Researcher: The target is a DUF4031 domain-containing protein: MAVYVDNAFAVGNWGRWTGGGHLQADTPEELHEFAGRIGLRREWFQAKPGRPENDHYDLTRKGRERALELGAVDEDRAAGARRRRVIRQDRQTRGATAQADCW

The starting binder is a nanobody: EVQLVESGGGLVQAGGSLRLSCAASGFTDDDGVTYWYRQAPGKQRVVVASINSDGRALYSNSVKGRFTISRDNAKNTVYLQMNSLKPEDTAVYYCARYEYVPKDDTEHWGQGTQVTVSS

In silico complex, binder last:
Amino acid sequence: MAVYVDNAFAVGNWGRWTGGGHLQADTPEELHEFAGRIGLRREWFQAKPGRPENDHYDLTRKGRERALELGAVDEDRAAGARRRRVIRQDRQTRGATAQADCW
Amino acid sequence: EVQLVESGGGLVQAGGSLRLSCAASGFTDDDGVTYWYRQAPGKQRVVVASINSDGRALYSNSVKGRFTISRDNAKNTVYLQMNSLKPEDTAVYYCARYEYVPKDDTEHWGQGTQVTVSS
Repeated sequence: MAVYVDNAFAVGNWGRWTGGGHLQADTPEELHEFAGRIGLRREWFQAKPGRPENDHYDLTRKGRERALELGAVDEDRAAGARRRRVIRQDRQTRGATAQADCW
Repeated sequence: EVQLVESGGGLVQAGGSLRLSCAASGFTDDDGVTYWYRQAPGKQRVVVASINSDGRALYSNSVKGRFTISRDNAKNTVYLQMNSLKPEDTAVYYCARYEYVPKDDTEHWGQGTQVTVSS
């Protein structure tokens, strides 16, 4: 199980989110499990239809610090893009395979 | 009135064990997350373990495998069982409970309990 935290809100004024980032994971189950363990409510989840690899929770600075200390992987922008690209490509391959099996 | 009270700290030799308690009162629901933090001399306070309302836990790498967080809902108490203690575990240990994220600033803290691990 792996969850990831970026630093999306490190630069600029994001209000309460300043210094925070996004919490993401390899699967929705891992994401919601970790989020619940650090006290995020499910209604704060941001689904991205069509691009579920972008699904996330927003973290404040303190939330990001807790997540990192409690086992989340610190992910820079390039690493995050590579991870999300792999997820999208895997989904597209499975979708293409499933579509080829249909009439 | 919300109140958190830590207990169970003390002096112990390396390799020993201690069990910390965090007794909570005044909370009207039990769906929050309780954290144990520690603050070593000259260091910032950092989280070492969390337990949510379902009893599911997370641990920092520095304590994973050695510390166990648990809760007793009947006593409204969260415990931190600390085994295989090392001198680097020496710190003031705090329990904290957050009512809701994104209300991170609405935290309830205990006064802390000192844990000292001698070599």

How does it sit?

Modeller: Mostly against the target's helices. Binder Val33 and Tyr35 meet target Ile38, with Tyr35 also reaching target Arg66 and Leu70. CDR2 gathers around target Arg37, while CDR3 touches target Arg16, Trp44, Lys62 and Arg66. All structures and outcomes here come from computed predictions, not measurements.

Researcher: Is the binder mutation V33T a downgrade from this baseline?

Modeller: Yes, a large predicted downgrade. Val33 rests against target Ile38, whereas the threonine variant has no reliable pose. A hydroxyl probably suits that hydrophobic contact poorly.

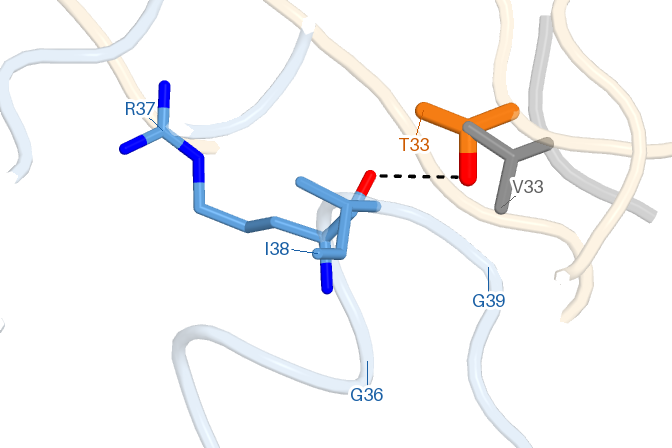
V33T near target Arg37 and Ile38, with the old side chain gray, the new one orange and target residues blue. Throughout, dashed lines are the polar contacts of just the one model drawn; the discussion ignores those that don't recur across predictions.

Researcher: Imagine only Y35A. How does predicted affinity compare?

Modeller: Far lower. Tyr35 hydrogen-bonds to the target's Ile38 backbone and Arg66, and packs against its Arg66 and Leu70. Alanine lacks both ring and hydroxyl, and placement becomes uncertain.

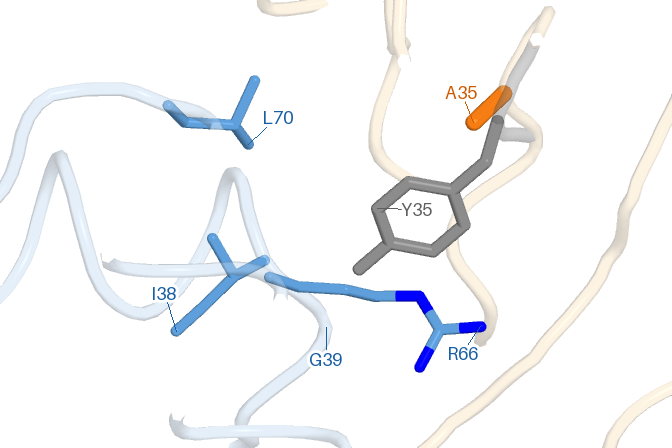
Y35A beside target Ile38, Arg66 and Leu70.

Researcher: Is Y35R expected to increase affinity?

Modeller: No, a large decrease is expected, with no dependable pose. Arginine replaces the ring with a positive charge that target Arg66 may repel.

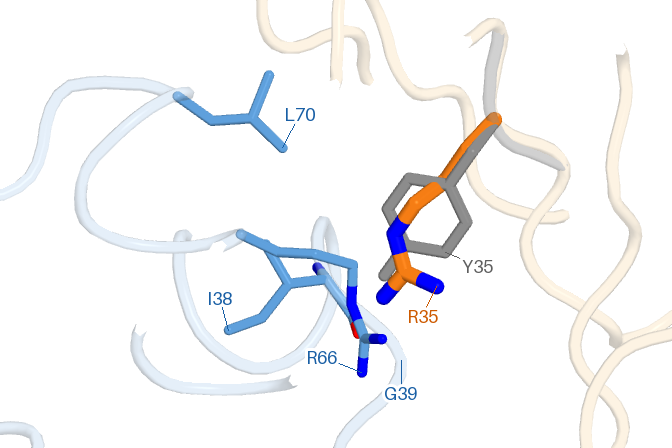
Y35R laid onto the earlier pose, with target Ile38, Arg66 and Leu70.

Researcher: Should Y35D count as a downgrade?

Modeller: Yes, a severe one in the prediction, again without a clear pose. Aspartate could complement target Arg66, but charge apparently cannot replace tyrosine's reach and packing.

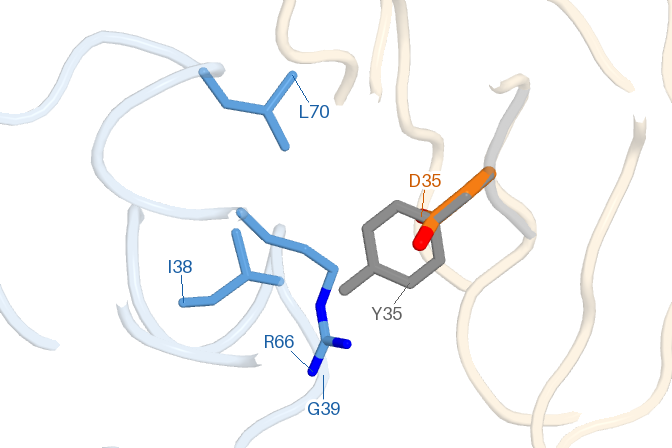
Y35D laid onto the earlier pose, with target Ile38, Arg66 and Leu70.

Researcher: How does a variant with V101E and P102G compare?

Modeller: Its predicted affinity is higher, and it becomes the baseline. Position 101 makes no steady contact either way. Pro102's backbone hydrogen bond to target Arg16 goes, and Gly102 only grazes target Trp44, but binder Lys103 now bonds to that arginine through its backbone. Glycine may let the loop resettle, though neither mutation is isolated.

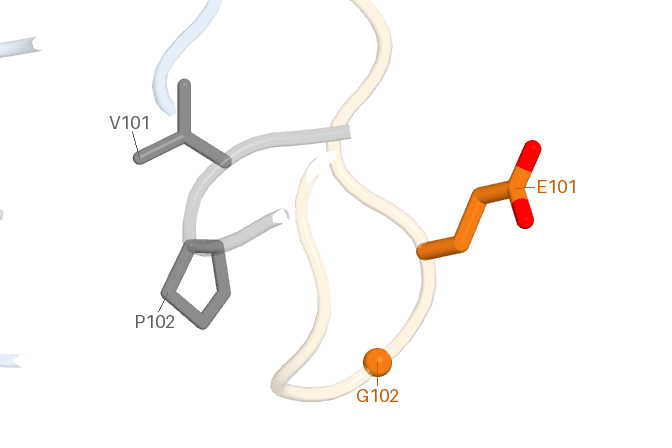
V101E and P102G, with the old binder laid onto the new pose and no target residue close enough to draw.

Researcher: Are V33Y and K103H expected to raise affinity?

Modeller: No, a steep fall is expected, with docking unresolved. Tyrosine may crowd target Ile38, while histidine may disturb Lys103's contacts with target Arg16 and Trp17.

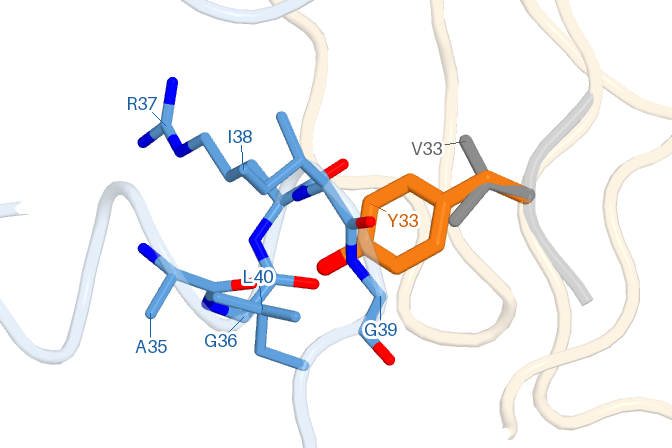
V33Y laid onto the earlier pose, with target Arg37, Ile38 and Gly39.

Researcher: Is N52D with Y100W a downgrade?

Modeller: Yes, a large predicted one. Asn52 bonds to the target's Gly36 backbone, and Tyr100 lies against target Gly39, Leu40 and Trp44. The variant cannot be placed confidently; either the new charge or the larger ring could be responsible.

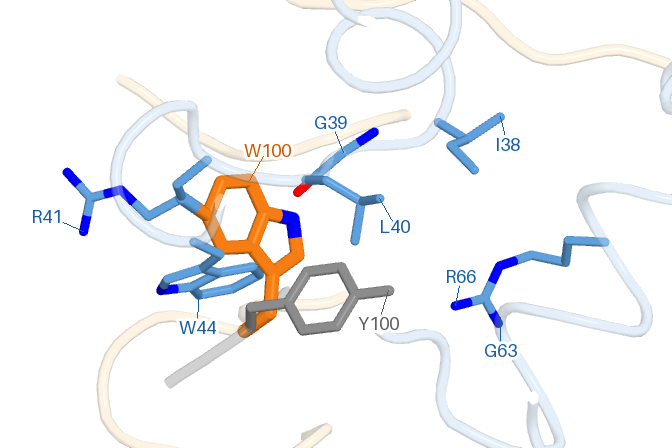
Y100W among target Gly39, Leu40 and Trp44.

Researcher: Suppose the baseline gains Y35F and A57Q. How does it compare?

Modeller: Predicted affinity is lower. Phe35 packs against target Ile38 and Arg66 but loses the hydrogen bond to the latter. Gln57 only brushes target Arg37, losing Ala57's backbone bond. Neighbouring contacts also rearrange, so no single cause stands out.

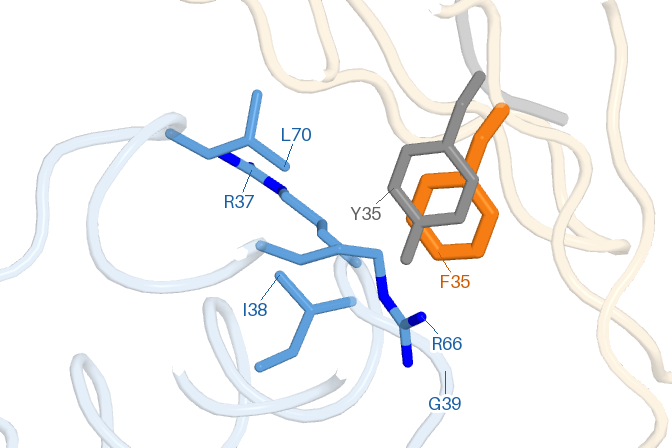
Y35F beside target Ile38, Arg66 and Leu70.

Researcher: Is Y98V expected to increase affinity?

Modeller: Yes, a large increase is expected, and this becomes the baseline. Both side chains lean on target Arg66. Binder Asp105 gains a hydrogen bond to target Thr60, while binder Asp31 loses its salt bridge to target Arg41. The smaller valine plausibly gives CDR3 room to settle.

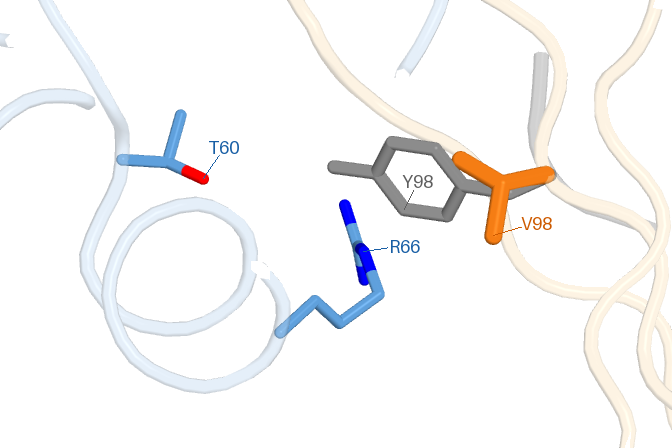
Y98V with target Thr60 and Arg66.

Researcher: Is R56E a downgrade?

Modeller: No, essentially a lateral move in the prediction, so the baseline stays. Arg56 forms a salt bridge with target Glu33 but sits near the positive target Arg37. Glu56 keeps only the packing against that arginine, so lost attraction and relieved repulsion may cancel.

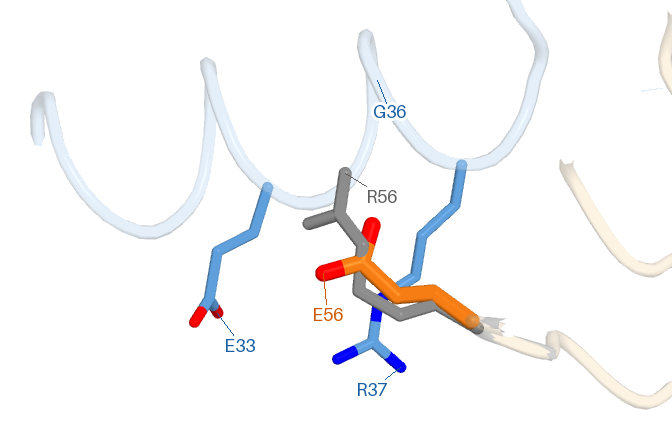
R56E with target Glu33 and Arg37.

Researcher: Imagine D104I with E107T. Where does predicted affinity land?

Modeller: Far lower. Asp104 pairs with target Arg16, and Glu107 with target Lys62 and Arg66. Neither replacement holds a steady contact and the binder shifts, suggesting that these salt bridges help anchor CDR3.

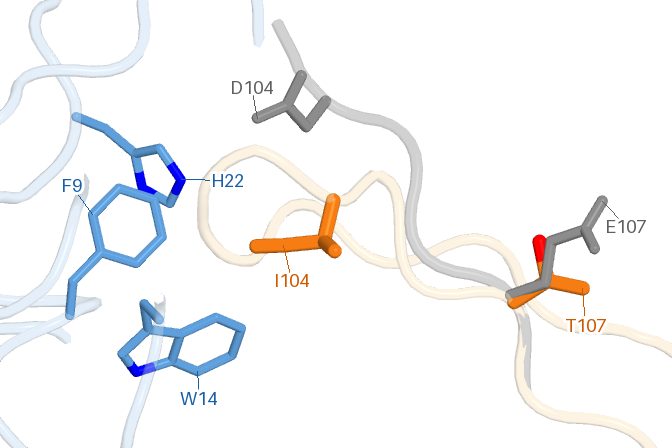
D104I and E107T, with the old binder laid onto the new pose near target Phe9, Trp14 and His22.

Researcher: Should Y35H with N52I raise predicted affinity?

Modeller: No, it drops sharply, and no trustworthy pose emerges. Histidine may not span target Arg66 and Leu70 as tyrosine does, and isoleucine's side chain cannot hydrogen-bond to target Gly36.

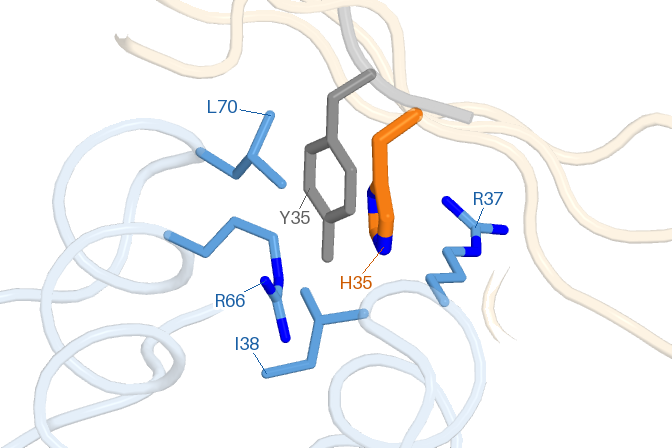
Y35H beside target Ile38, Arg66 and Leu70.

Researcher: Does L58Y count as a downgrade?

Modeller: Yes, a major predicted downgrade. Leu58 nestles among target Phe34, Arg37 and Leu70. Tyrosine leaves the pose uncertain, perhaps because it is too bulky for that space.

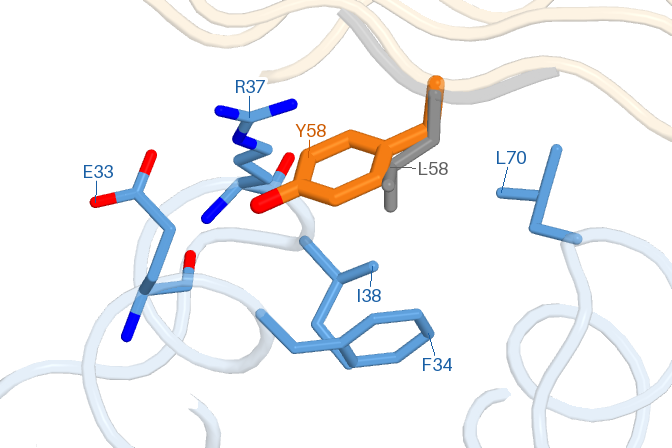
L58Y laid onto the earlier pose, with target Phe34, Arg37 and Leu70.

Researcher: How does a variant with N52W and E107Y compare?

Modeller: Its modelled affinity is far lower, with no settled placement. Large aromatics replace the partners of target Gly36, Lys62 and Arg66, probably sacrificing polar contacts at both sites.

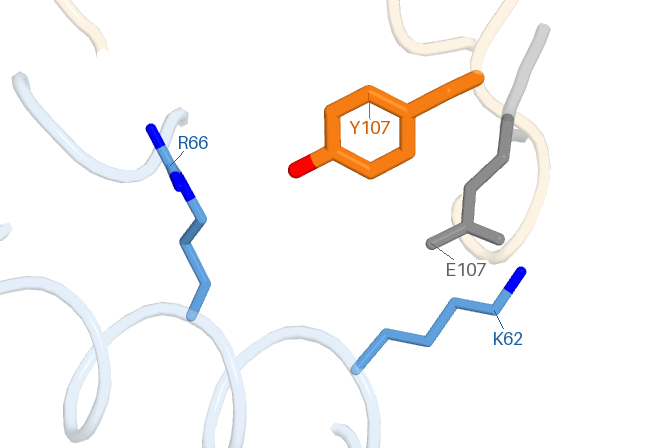
E107Y with target Lys62 and Arg66.

Researcher: Are Y35D and K103I expected to increase affinity?

Modeller: No, a large decrease is expected, and docking is unreliable. Y35D alone does likewise in the starting design, so this says little about Lys103's packing against target Arg16, Trp17 and Trp44.

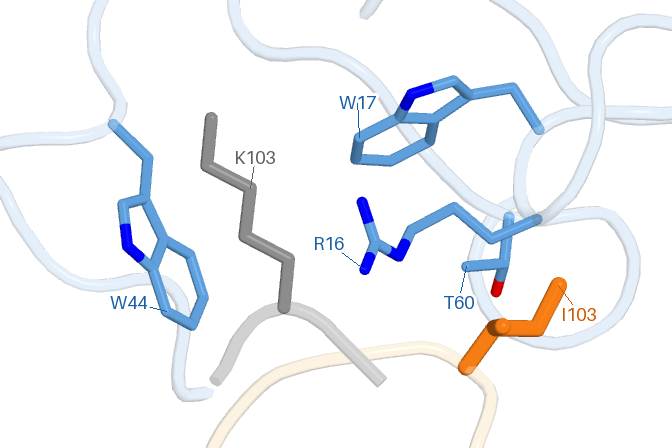
K103I laid onto the earlier pose, with target Arg16, Trp17 and Trp44.

Researcher: Is R56W with E107Y a downgrade?

Modeller: Yes, a heavy predicted loss, without a credible pose. Neither aromatic can keep the salt bridges to target Glu33, Lys62 and Arg66. Since position 56 tolerates glutamate, E107Y is the likelier cause, though tryptophan's bulk may contribute.

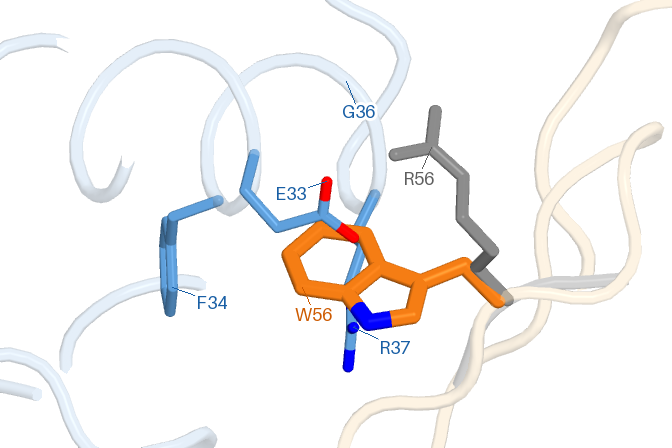
R56W near target Glu33, Phe34 and Arg37.

Researcher: Imagine only G102V. How does predicted affinity compare?

Modeller: Far lower. Gly102 hardly meets target Trp44. In the variant, binder Glu101, Val102 and Asp105 all gain bonds to target Arg16, but binder Asp104 loses its salt bridge there, and binder Lys103 leaves target Trp17 and Trp44. Valine seems to force a less favorable loop shape despite the new bonds.

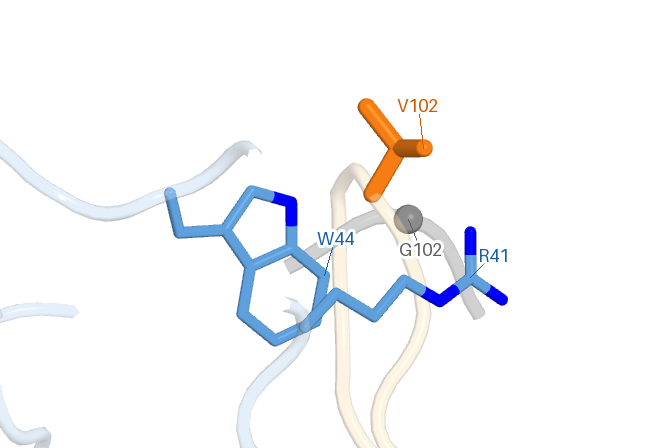
G102V with target Arg41 and Trp44.

Researcher: Are L58M and Y100M expected to raise affinity?

Modeller: No, a large decrease is expected. Met58 keeps leucine's contacts and adds target Ile38, while Met100 keeps target Trp44 but loses target Gly39. Binder Tyr35 also leaves target Leu70, although binder Asp31 regains its salt bridge. Flexible methionines may fit less snugly, but the contacts do not explain so large a drop.

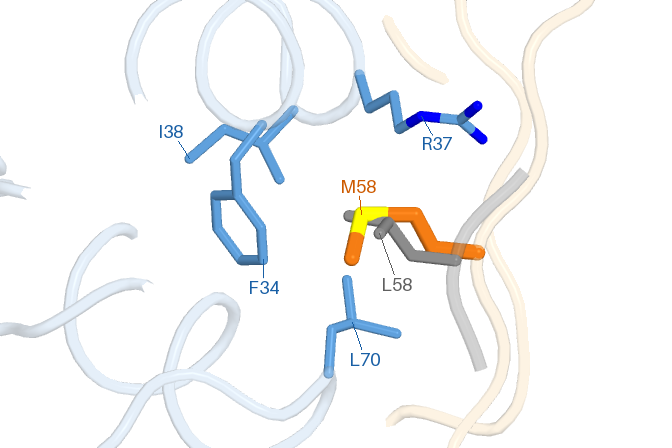
L58M among target Phe34, Arg37, Ile38 and Leu70.

Researcher: Is K103Q with D105E a downgrade?

Modeller: No, a predicted upgrade, and it becomes the baseline. Gln103 still lies against target Arg16, Trp17 and Trp44, and Glu105 keeps the bonds to target Thr60 and Arg66. Binder Asp31 pairs with target Arg41 again. Removing a positive charge near target Arg16 may help, but the mutations' effects cannot be separated.

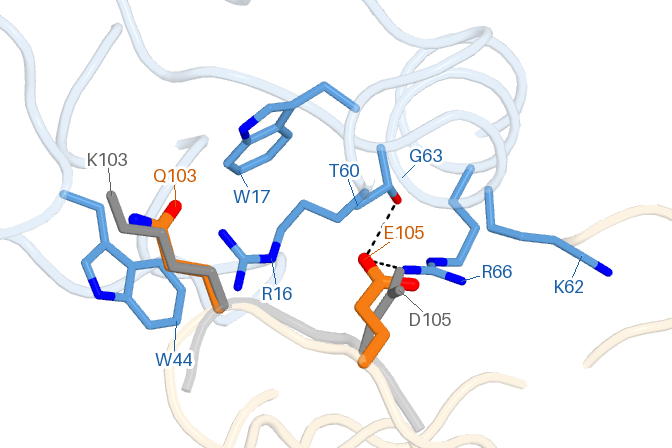
D105E and K103Q with target Arg16, Trp17, Trp44, Thr60 and Arg66.

Researcher: Which design is best overall?

Modeller: The one carrying Y98V, V101E, P102G, K103Q and D105E, which is predicted to be far better than the start and has a confidently modelled interface: EVQLVESGGGLVQAGGSLRLSCAASGFTDDDGVTYWYRQAPGKQRVVVASINSDGRALYSNSVKGRFTISRDNAKNTVYLQMNSLKPEDTAVYYCARVEYEGQDETEHWGQGTQVTVSS

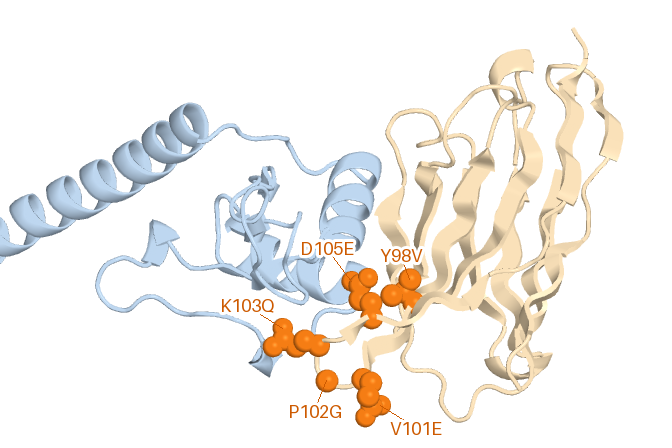
The final complex, with the target pale blue, the binder pale orange and side chains that differ from the start as orange spheres.

Researcher: What does this target want from a binder?

Modeller: The predictions favor closely fitted hydrophobic contacts on the helices: binder Val33 against target Ile38, binder Leu58 against target Phe34 and Leu70, and binder Tyr35 offering both ring and hydroxyl to target Arg66. They also favor an acidic CDR3, with Asp104, Glu105 and Glu107 facing the target's Arg16, Arg66 and Lys62. Within that loop they prefer compact Val98 and flexible Gly102, with Gln103 against the target's tryptophans.

Binder Asn52 and Tyr100 look worth keeping, although they change only in paired mutations, while position 56 tolerates a charge reversal. The predictions argue against replacing Tyr35, adding polarity at 33, putting a bulky ring at 58 or valine at 102, and stripping the acids from CDR3.